Mutations in a nanobody designed against zebrafish Band 4.1-like protein 4

A tryptophan on a helix, lying beside the edge of a β-strand and near several lysines, marks the modelled nanobody site on Band 4.1-like protein 4 (epb41l4a) of Danio rerio. All structures here are computed, and each outcome comes from comparing predicted interfaces rather than from measurement.

Target sequence: FYCEVLLLDESKLILTTQQQGIKKSTRGSVVLDYVFSHVNLAETEYFGVRYCDRSHQTFWLDPSKTLAEHKDLIATGPPYTLYFGVKFYAEDPGKLKEEITRYQFFLQVKQDVLQGRLPCAFNISAQLAALAIQSELGDYDPYKHTAGYVSEYRFVPDQKEDLEDSIEQIHKTLLGQVPAEAENNYLAIAKTLEMYGVDLHPVFGEKQAEYFLGLTPVGVVVYKNKTQVGKYFWPRITKVYFKETQFELRVLGRDCNETSFFFDAASKTACKNLWKCCVEHHTFFRMPE

Starting nanobody: ELQLVESGGGLVQAGGSLTVSCAASGRTFSSYAMGWSRQAPGKERELVAGITEGGSTYYADTVKGRFTISRDNAKNTLYLQMNSLKPEDTAMYYCAAGDEGTYTIHPSEYDYWGQGTQVTVSG

The two are predicted to dock like this:
Amino acid sequence: FYCEVLLLDESKLILTTQQQGIKKSTRGSVVLDYVFSHVNLAETEYFGVRYCDRSHQTFWLDPSKTLAEHKDLIATGPPYTLYFGVKFYAEDPGKLKEEITRYQFFLQVKQDVLQGRLPCAFNISAQLAALAIQSELGDYDPYKHTAGYVSEYRFVPDQKEDLEDSIEQIHKTLLGQVPAEAENNYLAIAKTLEMYGVDLHPVFGEKQAEYFLGLTPVGVVVYKNKTQVGKYFWPRITKVYFKETQFELRVLGRDCNETSFFFDAASKTACKNLWKCCVEHHTFFRMPE
Amino acid sequence: ELQLVESGGGLVQAGGSLTVSCAASGRTFSSYAMGWSRQAPGKERELVAGITEGGSTYYADTVKGRFTISRDNAKNTLYLQMNSLKPEDTAMYYCAAGDEGTYTIHPSEYDYWGQGTQVTVSG
């Protein structure tokens, strides 16, 4: 057994039979514990490890299953590639107990912005990028940070010169912020963005109309043409069910009447994954504190 | 034809603990969603805890923090650990099973039921 776990700081953790005793009979929890120990996490409940199958679908490694029971992972290697990341986005990352947990959230959300998963308006992009530069470079210094220095770094998918000029101006205003403070301020802004912590799953409605179901810290959101058309909070969801390719979400209305919404996934595998992710979100965000 | 048999009920003092068990036979229950419901005299059956085939759990608000559902697929056995028991927990406790993919607060969504085991909590 040979796998690479890609971490949020772009480093790798190599896990093998020879070094860690990891075999296909090893449970996913053992792999997760190695990764969590390596990055020094105590607040592990927010995090997981992903893999991609040959069809480019992503799945979370199940801690209760053996690696051999992850059939779609095993089919991809050896070698295997795993991805460490945030599985459940805290609604307020500022309330996370440990700085190392907030740092990993910062790295994840920075990646989400860079990869376009967390869209930001121009002004918000400039503020976020300036905070990221403050964390990495420290205070603005005109002898180190010569004209155009922002262009050496990537923060957003389409980073143009006018944005880079704005980033520089904001960086100059952040003097004295230490890295942890800048990272917390980054998260305080990012948590307010519409797509923060949204796990999108493509589905089809009636007449094959295309939708996305977003699994979020507060509930399930339904999107049509990038527009929110429904929002259902976790406490009001009374049933999550799948059979074959059909996914059912049942929601309790304010009138105490329940309504079921039905969607089709592209495949049985995609449907089961949507269901599993949805159930796991519901369980996590319904837990007391 | 999944058959479910509960055991472990009995009399316990308030503040005490009790574990009830459910043995499945006829088929493995590794592919079923499982649950515990209870019914007190004169009241409707309510789902108190559920667990998916993959181990995700659900608890009614009235038992959250006090009860723990678990399953042992190797032994085809479902468990409910009940701590800090109160007199209002007195009920007949029923084991339930439903199709893979079931995750619900509604007892009516479960297909297979046991005969029940009585739990009585005295003041």

Numbering is sequential along each chain and follows no antibody scheme. In the starting model, binder residues Y103 and I105 in CDR3 form backbone hydrogen bonds with target strand residues V240 and T238, while binder T52 in CDR2 rests against target W275. Each trial mutates the template, meaning the best nanobody so far.

Trial 1. S56Y+G101Y+T102F+I105Q alters CDR2 and CDR3. Binder S56 grazes target V279, E280 and T283, and binder T102 grazes target V240, Y241 and W275. The binder's G101 backbone hydrogen-bonds to target W275, and its I105 pairs with and packs against target T238. The result is a large predicted loss, and the template stays. The mutant cannot be placed reliably. Bulky rings may crowd the strand pairing, but no mutation is tested alone.

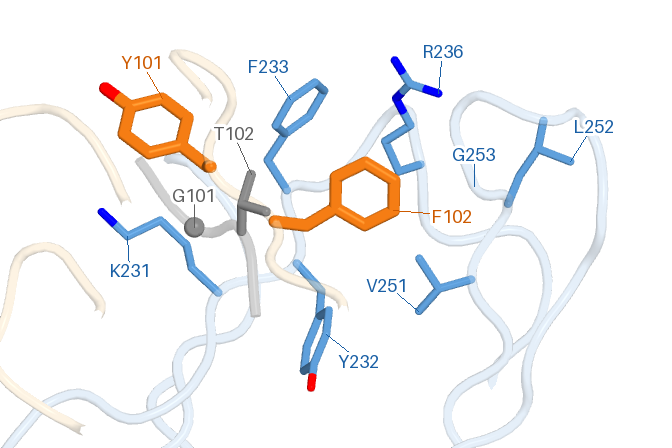
T102F and G101Y near target K231, Y232, F233 and R236, with the template overlaid on the new pose (old side chains gray, new ones orange, target residues blue). These views use one predicted model apiece and draw its polar contacts as dashes; the discussion ignores those that don't recur across predictions.

Trial 2. E53S+S56R changes CDR2, where E53 lightly touches target W275 and S56 skims the same helix. A large predicted loss follows, and neither mutation is kept. No dependable pose emerges. Removing an acid and adding an arginine makes the loop more positive, which may suit it poorly to a helix bearing target K272 and K276.

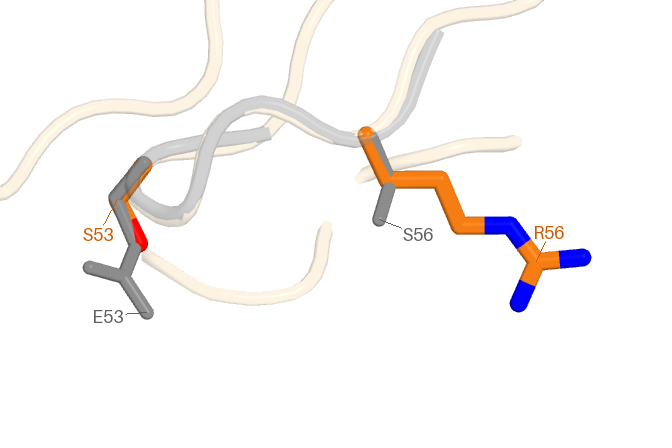
S56R and E53S, with the template overlaid on the new pose and no target residue in view.

Trial 3. E100Q+T102F+I105N lies within CDR3. Binder E100 forms a salt bridge with target K272, while T102 and I105 of the binder lie along the target strand. The set brings a large predicted loss and is dropped. The nanobody's position becomes uncertain. Glutamine cannot preserve the salt bridge, but this set also shares T102F and a polar residue at 105 with trial 1, so the cause is unresolved.

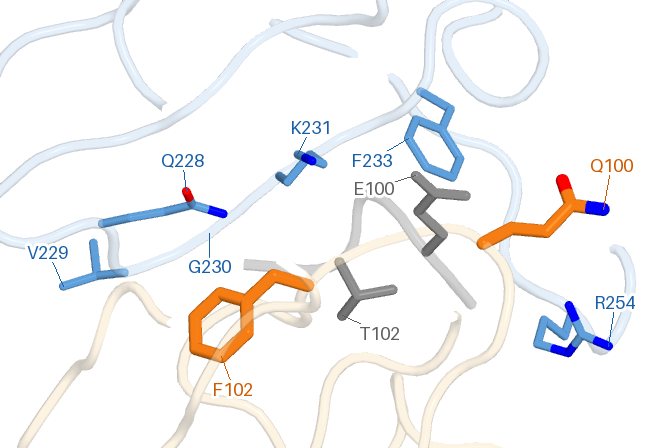
T102F and E100Q near target Q228, K231, F233 and R254, with the template overlaid on the new pose.

Trial 4. E53S+I105F replaces the glutamate that brushes target W275 and the isoleucine paired with target T238. The outcome is probably a predicted loss, so the template stands. Binder S53 has no stable contact, and F105 leans on target H282 without the backbone bond to target T238. Binder D99 gains packing against target Y241, but binder D61 loses its salt bridge to target R286. The larger ring may pull CDR3 away from the strand.

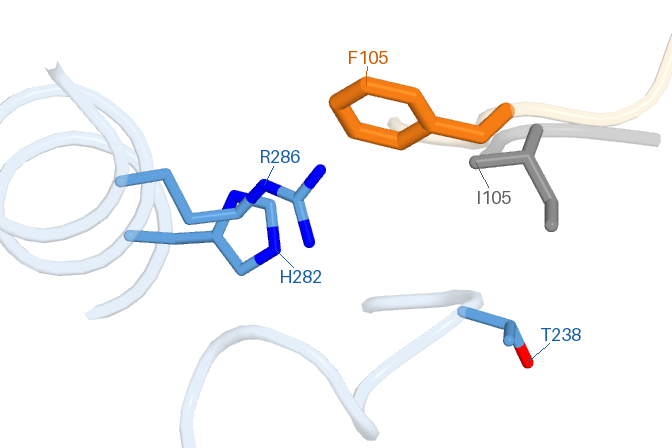
I105F with target T238, H282 and R286.

Trial 5. R27F+S31D+E53S+S56Y combines CDR1 positions that lack lasting target contact with CDR2 positions that skim the target helix. This gives a large predicted gain and becomes the template. Binder Y56 packs against target V279 and E280 and hydrogen-bonds to the latter, while binder F27, D31 and S53 have no steady partner. In CDR3, D99 meets target Y241, and G101 gains a backbone bond with target F242. Better helix coverage and longer strand pairing may both contribute, as may the removal of binder E53, but no mutation is isolated.

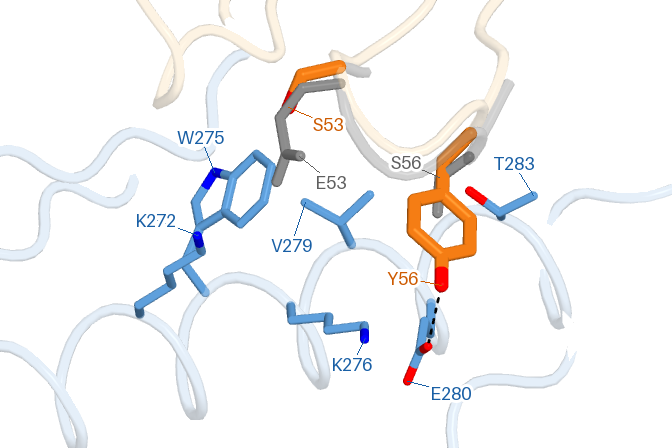
S56Y and E53S with target W275, K276, V279, E280 and T283.

Trial 6. G54S+S108D changes a CDR2 and a CDR3 residue, neither in regular contact with the target. The prediction is essentially unchanged, and the template is retained. Binder S54 just reaches target K276, binder D108 has no partner, and binder Y56 adds packing against target T283. These additions appear too minor to matter.

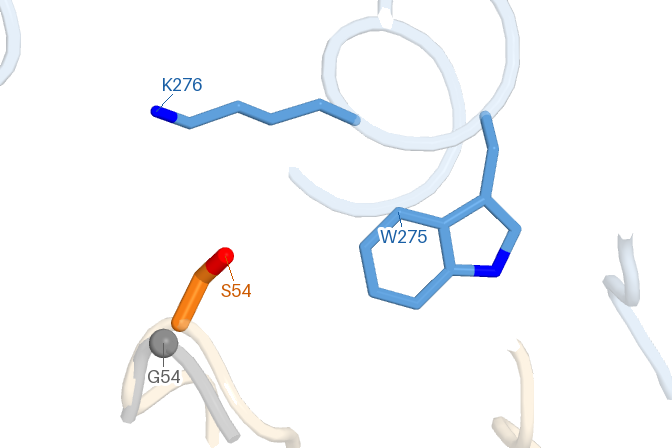
G54S with target W275 and K276.

Trial 7. G54E+S108E puts glutamate at the same non-contacting positions. A predicted gain results, and both mutations carry forward. Binder E54 forms salt bridges with target K65, K272 and K276 and lies against target W275, whereas binder E108 finds no stable contact. Glutamate plausibly has the reach and charge that serine lacks at 54, enough to outweigh repulsion from nearby target D62, although the two mutations are not separated.

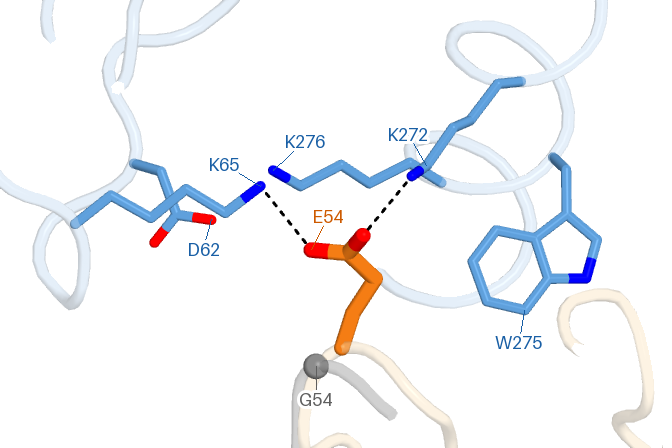
G54E with target D62, K65, K272, W275 and K276.

Trial 8. T57N+G101M+H106K+E109W spans CDR2 and CDR3. Binder T57 grazes target T283, and the binder's G101 backbone bonds to target F242 and W275. Binder H106 hydrogen-bonds to target E258, and binder E109 forms salt bridges with target K239 and R250. The predicted loss is large, and the set is discarded. With no trustworthy pose, the reasons are conjectural: methionine may not fit where glycine approaches the strand, and tryptophan cannot replace an acid between basic residues.

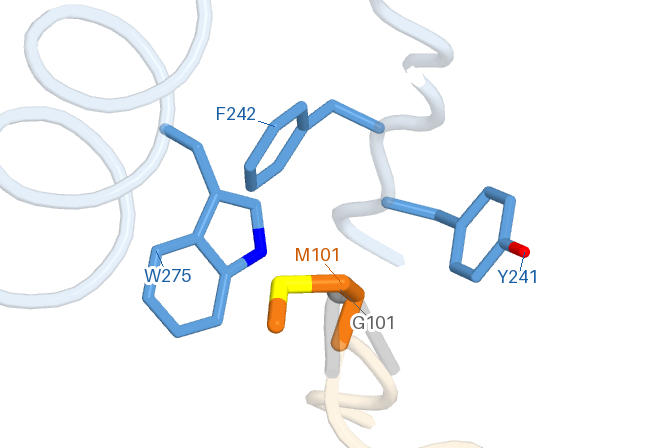
G101M with target Y241, F242 and W275.

Trial 9. T52I+D99L+I105Q+E109W replaces binder residues that, respectively, rest on target W275, hydrogen-bond to target Y241, pair with target T238, and bridge to target K239 and R250. Here too there is a large predicted loss, leaving the template in place. The model settles on no reliable arrangement. Loss of polar partners along the strand is a reasonable explanation, though blame cannot be divided among the mutations.

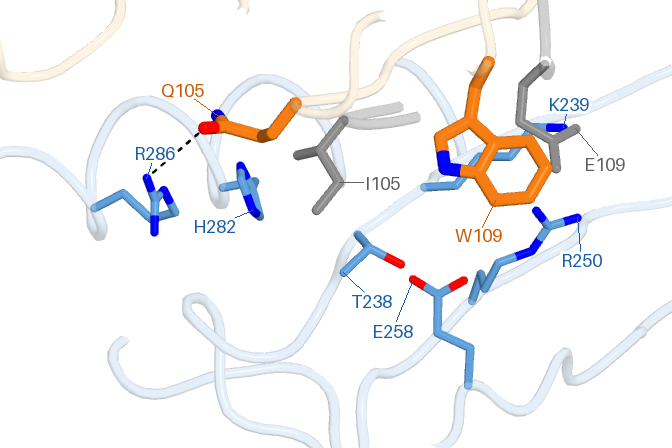
I105Q and E109W with target T238, K239, R250 and H282.

Trial 10. G50M+S53T+G55R+Y56A+K64S reworks CDR2 and a framework position. Binder G50 and G55 lack steady contacts, S53 brushes target W275, and Y56 covers target K276, V279 and E280. Binder K64 touches target P288 and sits near the like-charged target R286. A slight predicted gain makes this the template. Binder M50 and S64 have no stable partner, and T53, R55 and A56 only graze the target, but binder D61 regains its salt bridge to target R286. Relief of repulsion there may offset the lost tyrosine contacts, which prove dispensable in this combination.

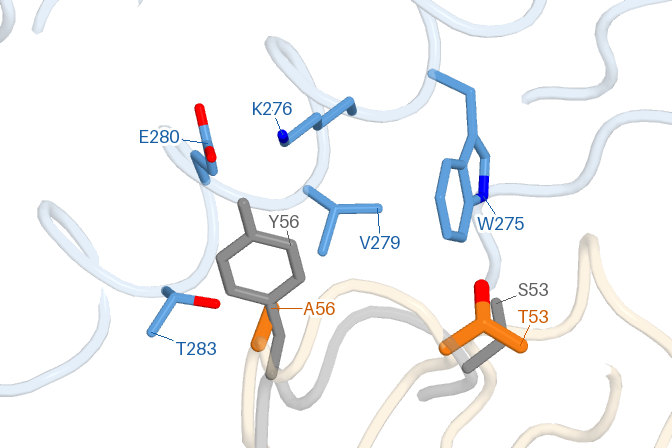
Y56A and S53T with target W275, K276, V279, E280 and T283.

Trial 11. S64E+A96V alters a framework residue and the base of CDR3, both without persistent target contact. The predicted effect is neutral, and neither is adopted. Binder E64 forms a salt bridge with target R286 and touches target M287, while binder V96 stays out of contact. Binder Y58 and D61 both lose their hold on target R286, suggesting an exchange of partners with no net benefit.

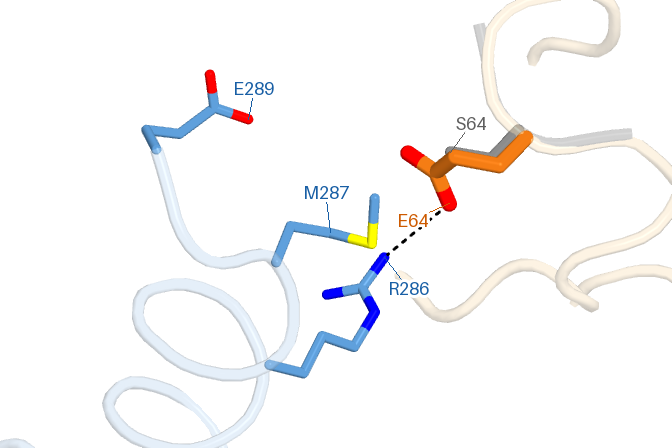
S64E with target R286, M287 and E289.

Trial 12. E108D alone shortens a CDR3 acid that has no steady target partner. The prediction stays about level, and the template is kept. Binder D108 is equally unengaged. This indifference to length, together with trial 6, points to G54E as the likelier source of the gain in trial 7.

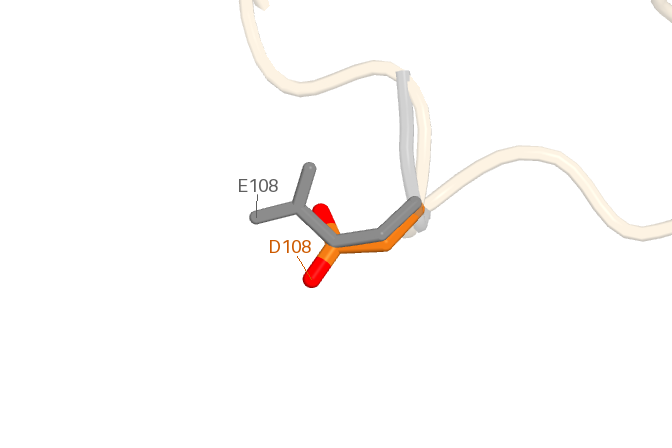
E108D, with no target residue near enough to be shown.

Trial 13. T53S+A56S+E108D adds two serines to that mutation, where binder T53 skims target W275 and binder A56 skims target V279 and T283. Neither gain nor loss is predicted, so the template remains. Both serines make only glancing contact. Binder D99 gains a salt bridge to target K243, and binder E54 packs against target K272. Binder T104 trades a hydrogen bond with target T238 for one with target R250, and binder Y58 leaves target R286. These shifts may cancel.

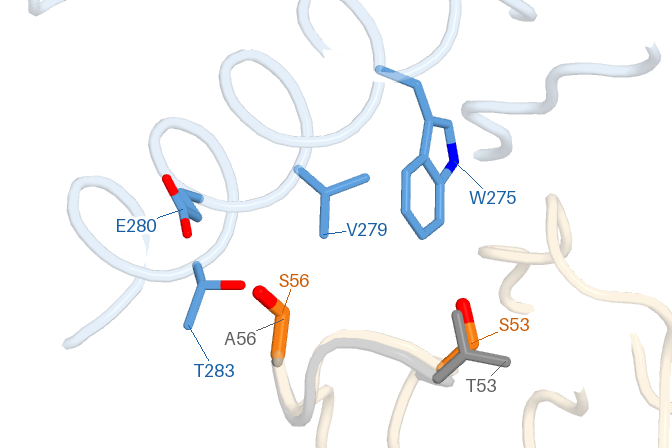
A56S and T53S with target W275, V279, E280 and T283.

Trial 14. T53S+A56V+E108D instead puts valine in place of the alanine beside target V279 and T283. Again the prediction shows no appreciable change, and the set is not kept. Binder V56 packs against target V279, E280 and T283, binder E54 against target K272, and binder S64 reaches target M287 and E289. The contacts do not explain why this extra packing brings no gain.

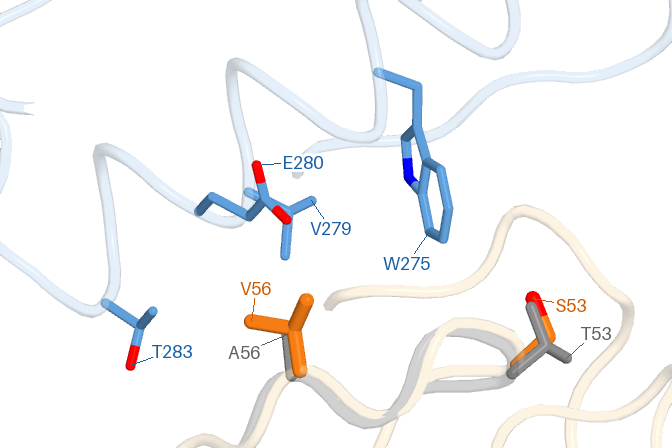
A56V and T53S with target W275, V279, E280 and T283.

The best design is the template from trial 10, a large predicted gain over the start with a confidently modelled interface. It carries R27F+S31D+G50M+E53T+G54E+G55R+S56A+K64S+S108E.

Final nanobody: ELQLVESGGGLVQAGGSLTVSCAASGFTFSDYAMGWSRQAPGKERELVAMITTERATYYADTVSGRFTISRDNAKNTLYLQMNSLKPEDTAMYYCAAGDEGTYTIHPEEYDYWGQGTQVTVSG

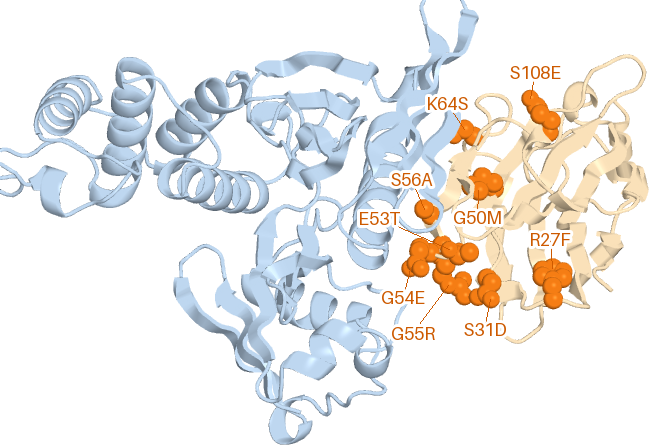
The final complex, with the target pale blue, the binder pale orange and side chains that differ from the start as orange spheres.

The predictions favor a CDR3 that pairs with the target strand, with binder G101, Y103 and I105 bonding to the backbone of target F242, V240 and T238. The best design keeps glycine at 101, a branched hydrophobic residue at 105, and a tyrosine at 103 that also meets target V279 and H282. Binder D99 and H106 add hydrogen bonds to target Y241 and E258, and binder T52 rests on target W275.

Around this core, the predictions favor binder acids facing basic target residues: E54 at target K65, K272 and K276, E100 at target K272, E109 at target K239 and R250, and D61 at target R286. Binder position 56 accepts alanine, serine, valine or tyrosine in suitable backgrounds, and 108 accepts either acid. The predictions disfavor sets that put arginine at binder position 56, add bulk at 101 or 102, replace I105, or remove the contacting CDR3 acids, though each of these is tested only alongside other mutations.